The target is homeobox protein HD-11 from Nosema.

Target sequence: MNDIVYEAALGLLKLFYSNNESQTKRNKLQTSVLHSMFDITNYPSSSTQIDLSILLKMQIKSVKIWFQNARQQRRKKMSFKREKETGPYEMVDVPIPLILEKIREINKQQ

Starting nanobody, numbered sequentially along the chain: DVQLQESGGGLVQAGGSLRLSCAASGSTSFIVYMGWWRQAPGKEREFVARINYFGRASLADSVKGRFTISIDSAENTLALQMNRLKPEDTAVYYCFALSRGRYWGQGTQVTVSS

The two are predicted to dock like this:
């Protein structure tokens, strides 16, 4: 747990506060993390969306629009089984440690 | 990385009660919520109840008022108290955890006789 937090935090600091990183790399992290969150839930709570906006250095409006667009894209592909597995359409709180684990995983793959 | 073990299933007469338990082990720090799904023979698996670590529970309309879901976060044990059981509640009940992925238990049989 502590190693995950330290690795994710350092990765975010290096990416968003280092002059050595490109905007393209930052955009790829943002998009990859949002896709990982979408796999967990299509309907993140307002609290989770705020956490994502802070952690990914994105405007909250952009996070909200990203999930709106992702849900429209999913409807076109008709992934019907996942909705039954998650129960009724309710907003889901994603714990910050899980968000940080996904950030760490994605940073390691880059 | 989460292992789930159900217990408490069995045979009960209509109107009776059962309490199901599910013990979670492994990497439980990342659990978003836990819950119960059930599957009757020849039917699709259906949602019964879920609860997050803040105690917010959601139950299917067919079980509201009869079933109560709870979680003991210190022991990582999920429970489903099933009261006023009906024959249509007969199914295999599966414990579920949403975490880094989706994890299912092996299921426990609940049979409600009329």
């Amino acid at each position: 747990m502590n190693d995950i937090v330290y690795e994710a935090a350092l990765g975010l600091l290096k990416l968003f506060y280092s002059n050595n990183e490109s905007q393209t790399k930052r955009n790829k992290l943002q998009t990859s993390v949002l896709h990982s969150m979408f796999d967990i839930t299509n309907y993140p709570s307002s609290s989770t969306q705020i956490d994502l906006s802070i952690l990914l250095k994105m405007q909250i409006k952009s996070v909200k629009i990203w999930f709106q667009n992702a849900r429209q894209q999913r409807r076109k592909k008709m992934s019907f089984k996942r909705e039954k597995e998650t129960g009724p359409y309710e907003m889901v709180d994603v714990p910050i440690p899980l968000i940080l684990e996904k950030i760490r995983e994605i940073n390691k793959q880059q | 990385d989460v292992q789930l073990q159900e217990s408490g299933g069995g045979l009960v007469q209509a109107g009776g009660s059962l309490r199901l338990s599910c013990a979670a082990s492994g990497s439980t720090s990342f659990i978003v919520y836990m819950g119960w799904w059930r599957q009757a023979p020849g039917k699709e698996r259906e949602f019964v109840a879920r609860i997050n670590y803040f105690g917010r529970a959601s139950l299917a309309d067919s079980v509201k008022g009869r079933f109560t879901i709870s979680i003991d976060s210190a022991e990582n044990t999920l429970a489903l108290q099933m009261n006023r059981l009906k024959p249509e509640d007969t199914a295999v009940y599966y414990c579920f955890a949403l975490s880094r992925g989706r994890y299912w238990g092996q299921g426990t049989q609940v049979t409600v006789s009329s």

Every structure and outcome here is a model's prediction, and none has been tested at the bench.

## Variant 1: positions 29 and 53

We begin with S29->G in the binder's CDR1 and Y53->F in CDR2. S29 only grazes the target's M1, and Y53 has no lasting contact. Predicted binding goes up, so this becomes the parent sequence, our best so far. G29 has no partner, but F53 settles against the target's D93, V94 and P95, and binder Y33 gains target V92. Losing the hydroxyl may suit this largely nonpolar patch, though we cannot separate the two mutations.

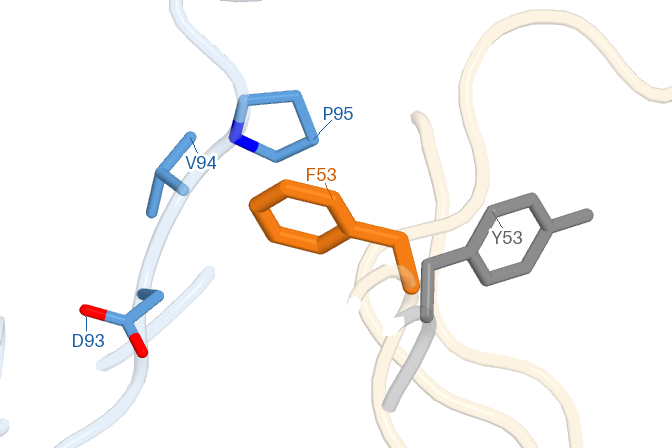
Y53->F beside target D93, V94 and P95, with the old side chain gray, the new one orange and the target blue. These views use one predicted model apiece and draw its polar contacts as dashes; the text goes by what most predictions agree on, which may be fewer bonds.

## Variant 2: position 100

Next is R100->H in CDR3. The arginine forms salt bridges with target E101 and E105, but also lies near the positive K102. Here the mutation keeps modelled binding steady, and the parent stays. Histidine merely brushes K102, so perhaps the lost attraction and the relieved repulsion cancel.

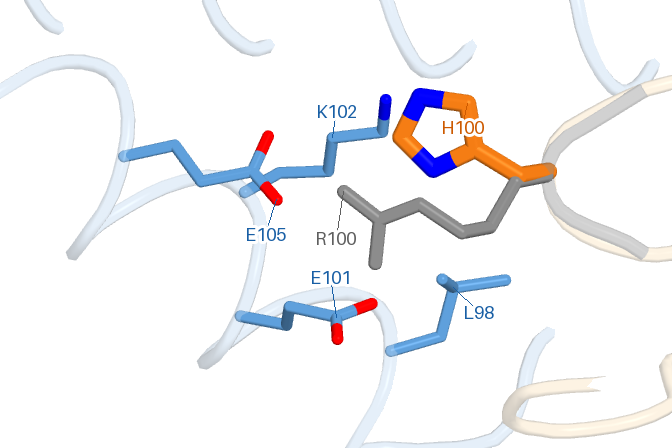
R100->H with target L98, E101, K102 and E105.

## Variant 3: positions 30 and 100

Now we pair F30->Y with R100->S. F30, in CDR1, rests on target P97, L98 and E101, and R100 still has its mixed charged neighbours. Compared with the parent sequence, the pair is predicted to enhance affinity, and we carry both forward. Y30 keeps the same partners, S100 lightly touches target I40, L98 and K102, and binder R56 gains a salt bridge to target D93. Relief from repulsion may help, but histidine offered that without a gain, so the cause stays open.

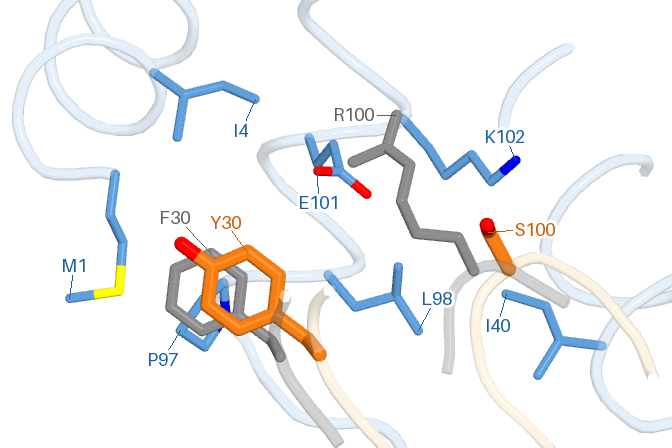
F30->Y and R100->S with target I40, P97, L98, E101 and K102.

## Variant 4: positions 96 and 99

Take F96->Y and S99->K, both in CDR3. F96 has no regular partner, and S99 skims target I40 and L98. Checked in silico, this looks like a downgrade. Y96 just reaches target E85, while K99 skims the same residues as serine. These contacts don't explain the loss.

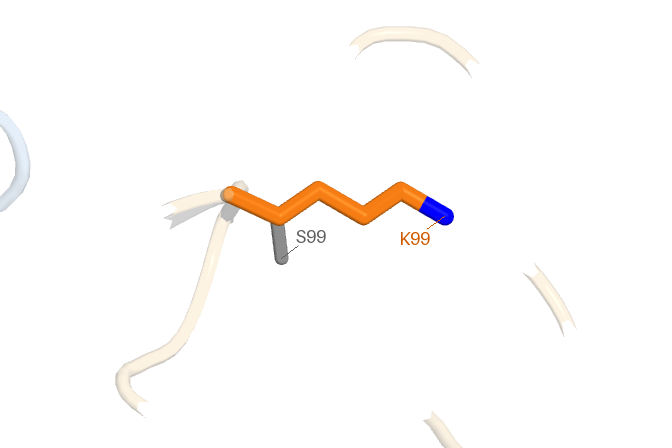
S99->K, with no target residue close enough to draw.

## Variant 5: position 98

L98->V shortens a CDR3 side chain that leans on the target's I40. The predicted outcome for engagement of the target is a large loss. The model can no longer place the binder with confidence. Valine is still hydrophobic, so leucine's reach and shape probably matter.

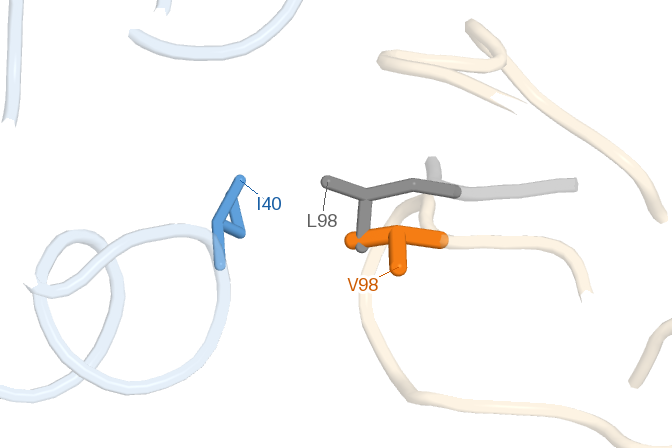
Binder L98->V beside target I40.

## Variant 6: positions 30 and 96

We turn to Y30->D with F96->D. Y30 lies against target P97, L98 and E101, while F96 makes no consistent contact. With these mutations, modelled binding appears greatly diminished, and no reliable arrangement emerges. D30 would bring negative charge near target E101, and D96 might unsettle the nanobody itself. Either could be responsible.

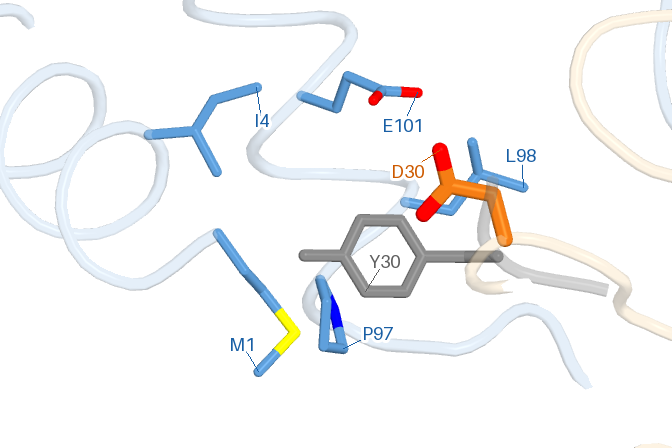
Y30->D laid onto the parent's pose, with target P97, L98 and E101.

## Variant 7: positions 30 and 100

Consider Y30->N with S100->R. We give up the ring on target P97, L98 and E101, and a serine that brushes I40, L98 and K102. Predicted binding goes down sharply, leaving the placement uncertain. Earlier parents tolerated R100, so suspicion falls on polar asparagine facing a mostly greasy surface, although it is not tested alone.

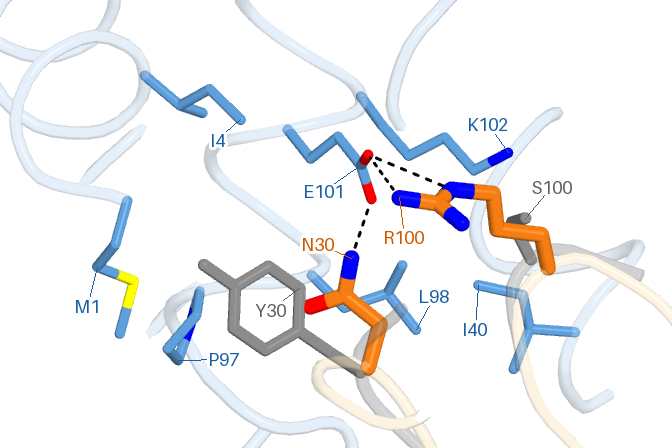
Y30->N and S100->R with target I40, P97, L98, E101 and K102.

## Variant 8: positions 32 and 99

Next come V32->K in CDR1 and S99->I. V32 lightly touches target I40, V92, D93, P95 and L98, and S99 grazes I40 and L98. Here the pair lowers computed binding severely, and the model finds no convincing fit. Lysine may be unwelcome in such hydrophobic surroundings, or isoleucine may crowd CDR3.

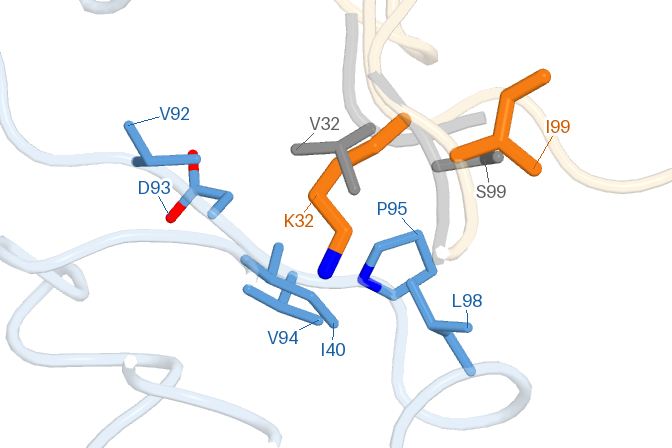
V32->K and S99->I laid onto the parent's pose, with target I40, V92, D93, P95 and L98.

## Variant 9: position 50

R50->L changes a CDR2 arginine that lies along target E90 and forms a salt bridge with it. Relative to the parent sequence, this is predicted to reduce affinity greatly. No trustworthy complex comes out. Leucine cannot pair with a carboxylate, which suggests that this charge pair anchors the binder.

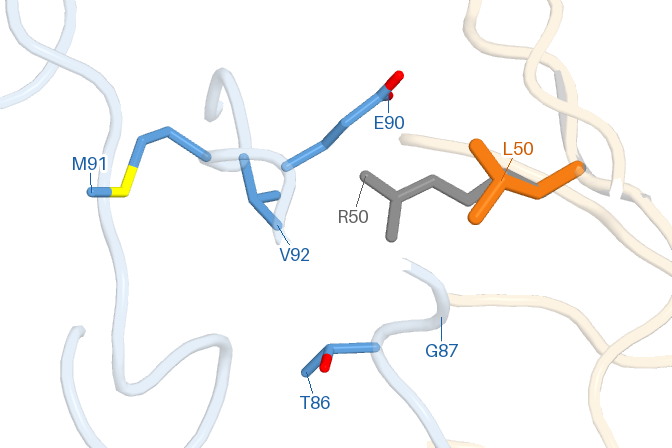
R50->L laid onto the parent's pose, with target T86, G87, E90 and V92.

## Variant 10: position 58

Also in CDR2, S58->T replaces a serine that hydrogen-bonds to target E90. In silico, it looks like a wash, so we keep serine. Threonine preserves the hydrogen bond and adds some packing against E90. Presumably the hydroxyl does the useful work.

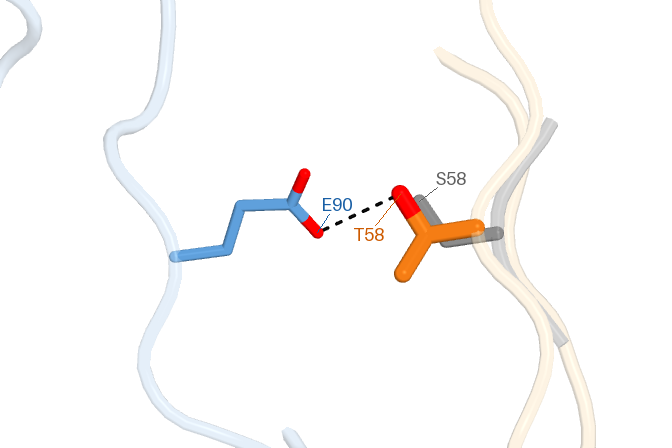
S58->T beside target E90.

## Variant 11: position 53

Now try F53->N, where the ring covers target D93, V94 and P95. The computed outcome is a heavy loss of engagement. Asparagine only grazes P95. Binder Y33 loses target V92, and binder R56 loses its bridge to D93. New hydrogen bonds, from binder W37 to target E85 and binder S100 to target K102, do not compensate. The phenyl ring seems to support neighbouring contacts as well as its own.

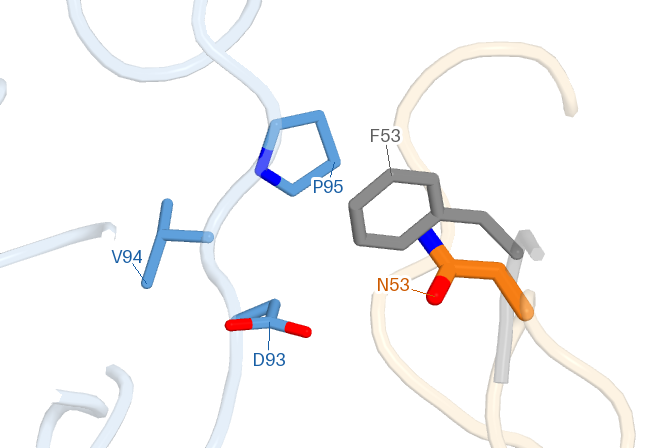
F53->N with target D93, V94 and P95.

## Variant 12: position 30

Y30->V removes the ring lying on target P97, L98 and E101. With this mutation, predicted binding appears unaffected, and the parent keeps tyrosine. Valine nestles against target P95 and L98 instead. So this position seems to need nonpolar surface, and an aromatic ring is optional.

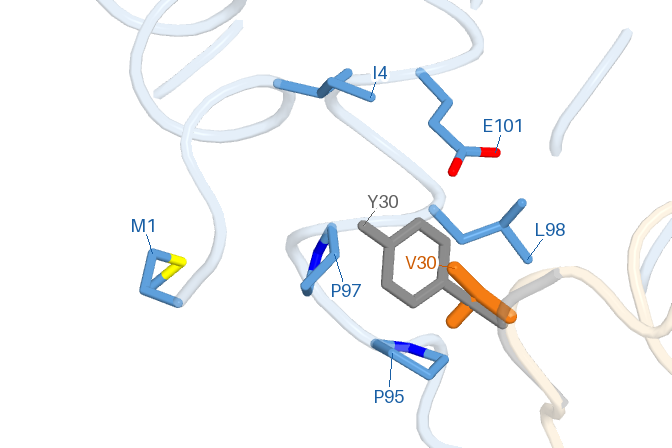
Y30->V with target P95, P97, L98 and E101.

## Variant 13: positions 30 and 98

Here Y30->V comes with L98->H. Y30 meets target P97, L98 and E101, and the binder's own L98 meets target I40. Modelled binding goes far down, with no dependable docking. Since V30 alone is tolerated, histidine is the likely cause, being a flat, polar partner for isoleucine.

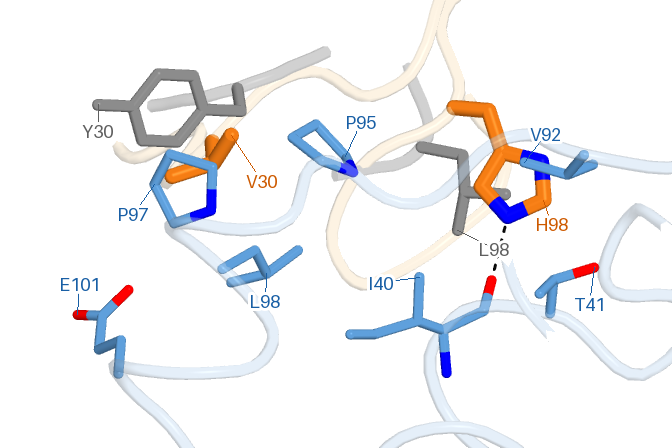
Binder Y30->V and L98->H with target I40, P95, P97, L98 and E101.

## Variant 14: positions 31 and 98

We now combine I31->W in CDR1 with L98->Q. I31 skims target P95, and binder L98 sits against I40. Together they lower predicted binding steeply. W31 still only skims P95. Q98 keeps the I40 contact and binder V32 joins it, but binder Y33 loses target V92, and binder F53 loses D93 and V94. Either tryptophan's bulk or glutamine's polarity may shift how the loops sit.

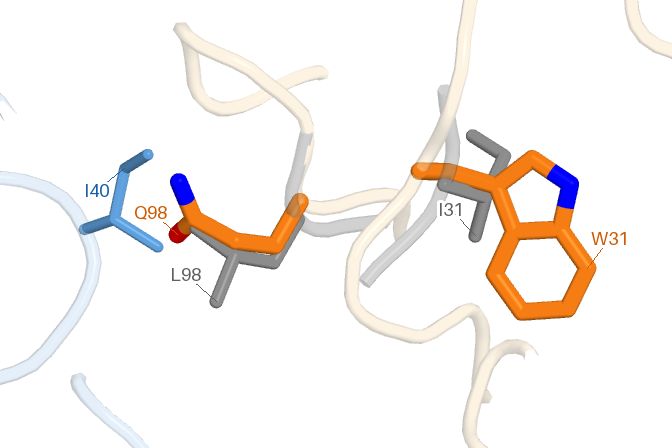
Binder L98->Q and I31->W, with target I40.

## Variant 15: position 50

R50->F puts a ring in place of the arginine paired with target E90. Against the parent sequence, it is predicted to weaken affinity drastically, and the binder's position becomes unclear. As with leucine, hydrophobic bulk apparently cannot stand in for the salt bridge.

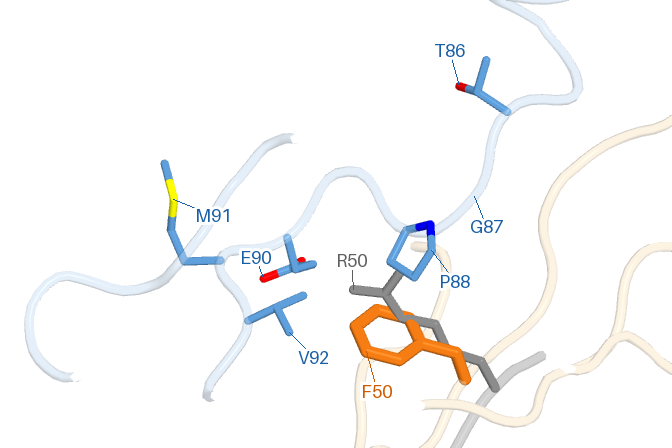
R50->F with target T86, G87, P88, E90 and V92.

## Variant 16: positions 33 and 53

Next are Y33->D and F53->Y. Y33, in CDR1, presses on target V92, and F53 on D93, V94 and P95. Checked computationally, this looks like a major downgrade, without a credible bound structure. The starting design tolerated Y53, so a carboxylate facing V92 is the stronger suspect, though both may contribute.

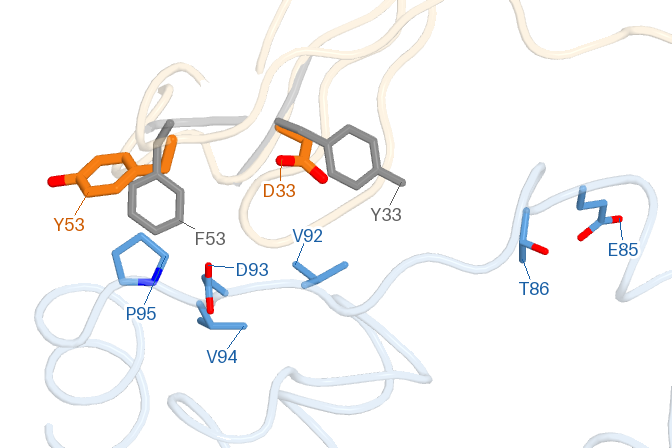
F53->Y and Y33->D with target V92, D93, V94 and P95.

## Variant 17: positions 33 and 100

Take Y33->N with S100->E. Y33 covers target V92, while S100 makes glancing contact with I40, L98 and K102. The modelled outcome for engagement is a large loss. N33 holds no contact, E100 only brushes K102, and binder Y30 lets go of target E101. Uncovering V92 is a plausible cost, as is added negative charge near target E101 and E105.

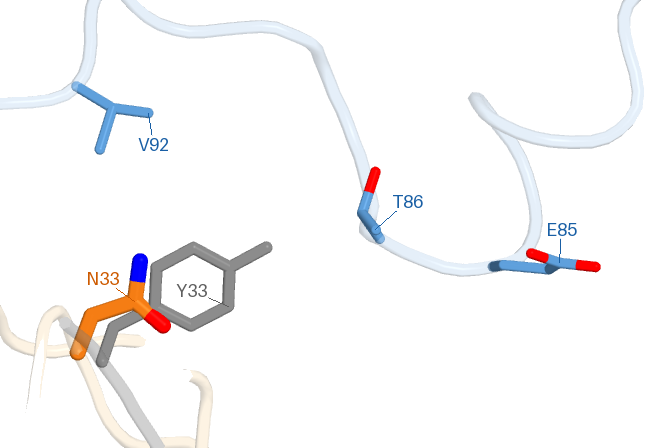
Y33->N with target E85, T86 and V92.

## Variant 18: position 54

F54->K replaces a CDR2 ring that rests against target D93. With this mutation, predicted binding appears enhanced, and we adopt it. Lysine keeps the contact and adds a salt bridge to D93, while binder R56 gives up its own. A positive side chain here probably complements the aspartate better than a phenyl ring does.

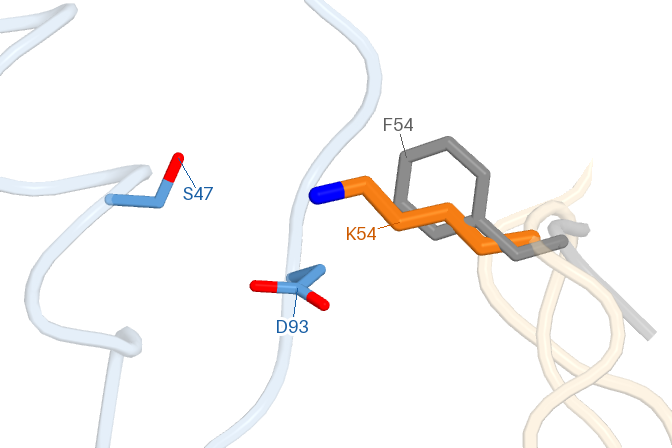
F54->K with target S47 and D93.

## What this target wants

Variant 18 is our best design, carrying S29->G, F30->Y, Y53->F, F54->K and R100->S. It is predicted to bind far better than the start, with moderate confidence in the modelled interface.

Final sequence: DVQLQESGGGLVQAGGSLRLSCAASGSTGYIVYMGWWRQAPGKEREFVARINFKGRASLADSVKGRFTISIDSAENTLALQMNRLKPEDTAVYYCFALSSGRYWGQGTQVTVSS

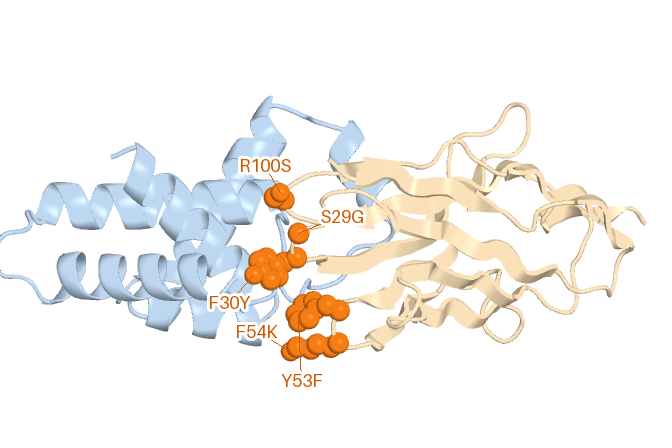
The final complex, with the target pale blue, the binder pale orange and side chains that differ from the start as orange spheres.

The predictions favor a binder that follows the target's loop from G87 to P95, matching its acids with positive charge and its greasy residues with nonpolar surface. On the binder, that means arginine at 50 and a hydroxyl at 58 for target E90, lysine at 54 for D93, phenylalanine at 53 over D93 to P95, and probably tyrosine at 33 over V92. Beyond the loop, they favor leucine at binder 98 against target I40, and tyrosine or valine at binder 30 against target L98. Serine suffices at binder 100.

Other contacts are never varied, so their importance is untested. Binder W37 and F47 cover target E85 to P88, binder E44 pairs with target K84, and binder R102 engages target E85 and the backbone of D39 and I40, despite lying near R82.

The predictions argue against hydrophobic replacements for binder R50, shortening binder L98, and asparagine at 53. From paired mutations, and so less certainly, they also discourage aspartate or asparagine at 30 and 33, lysine at 32, and polar side chains at 98.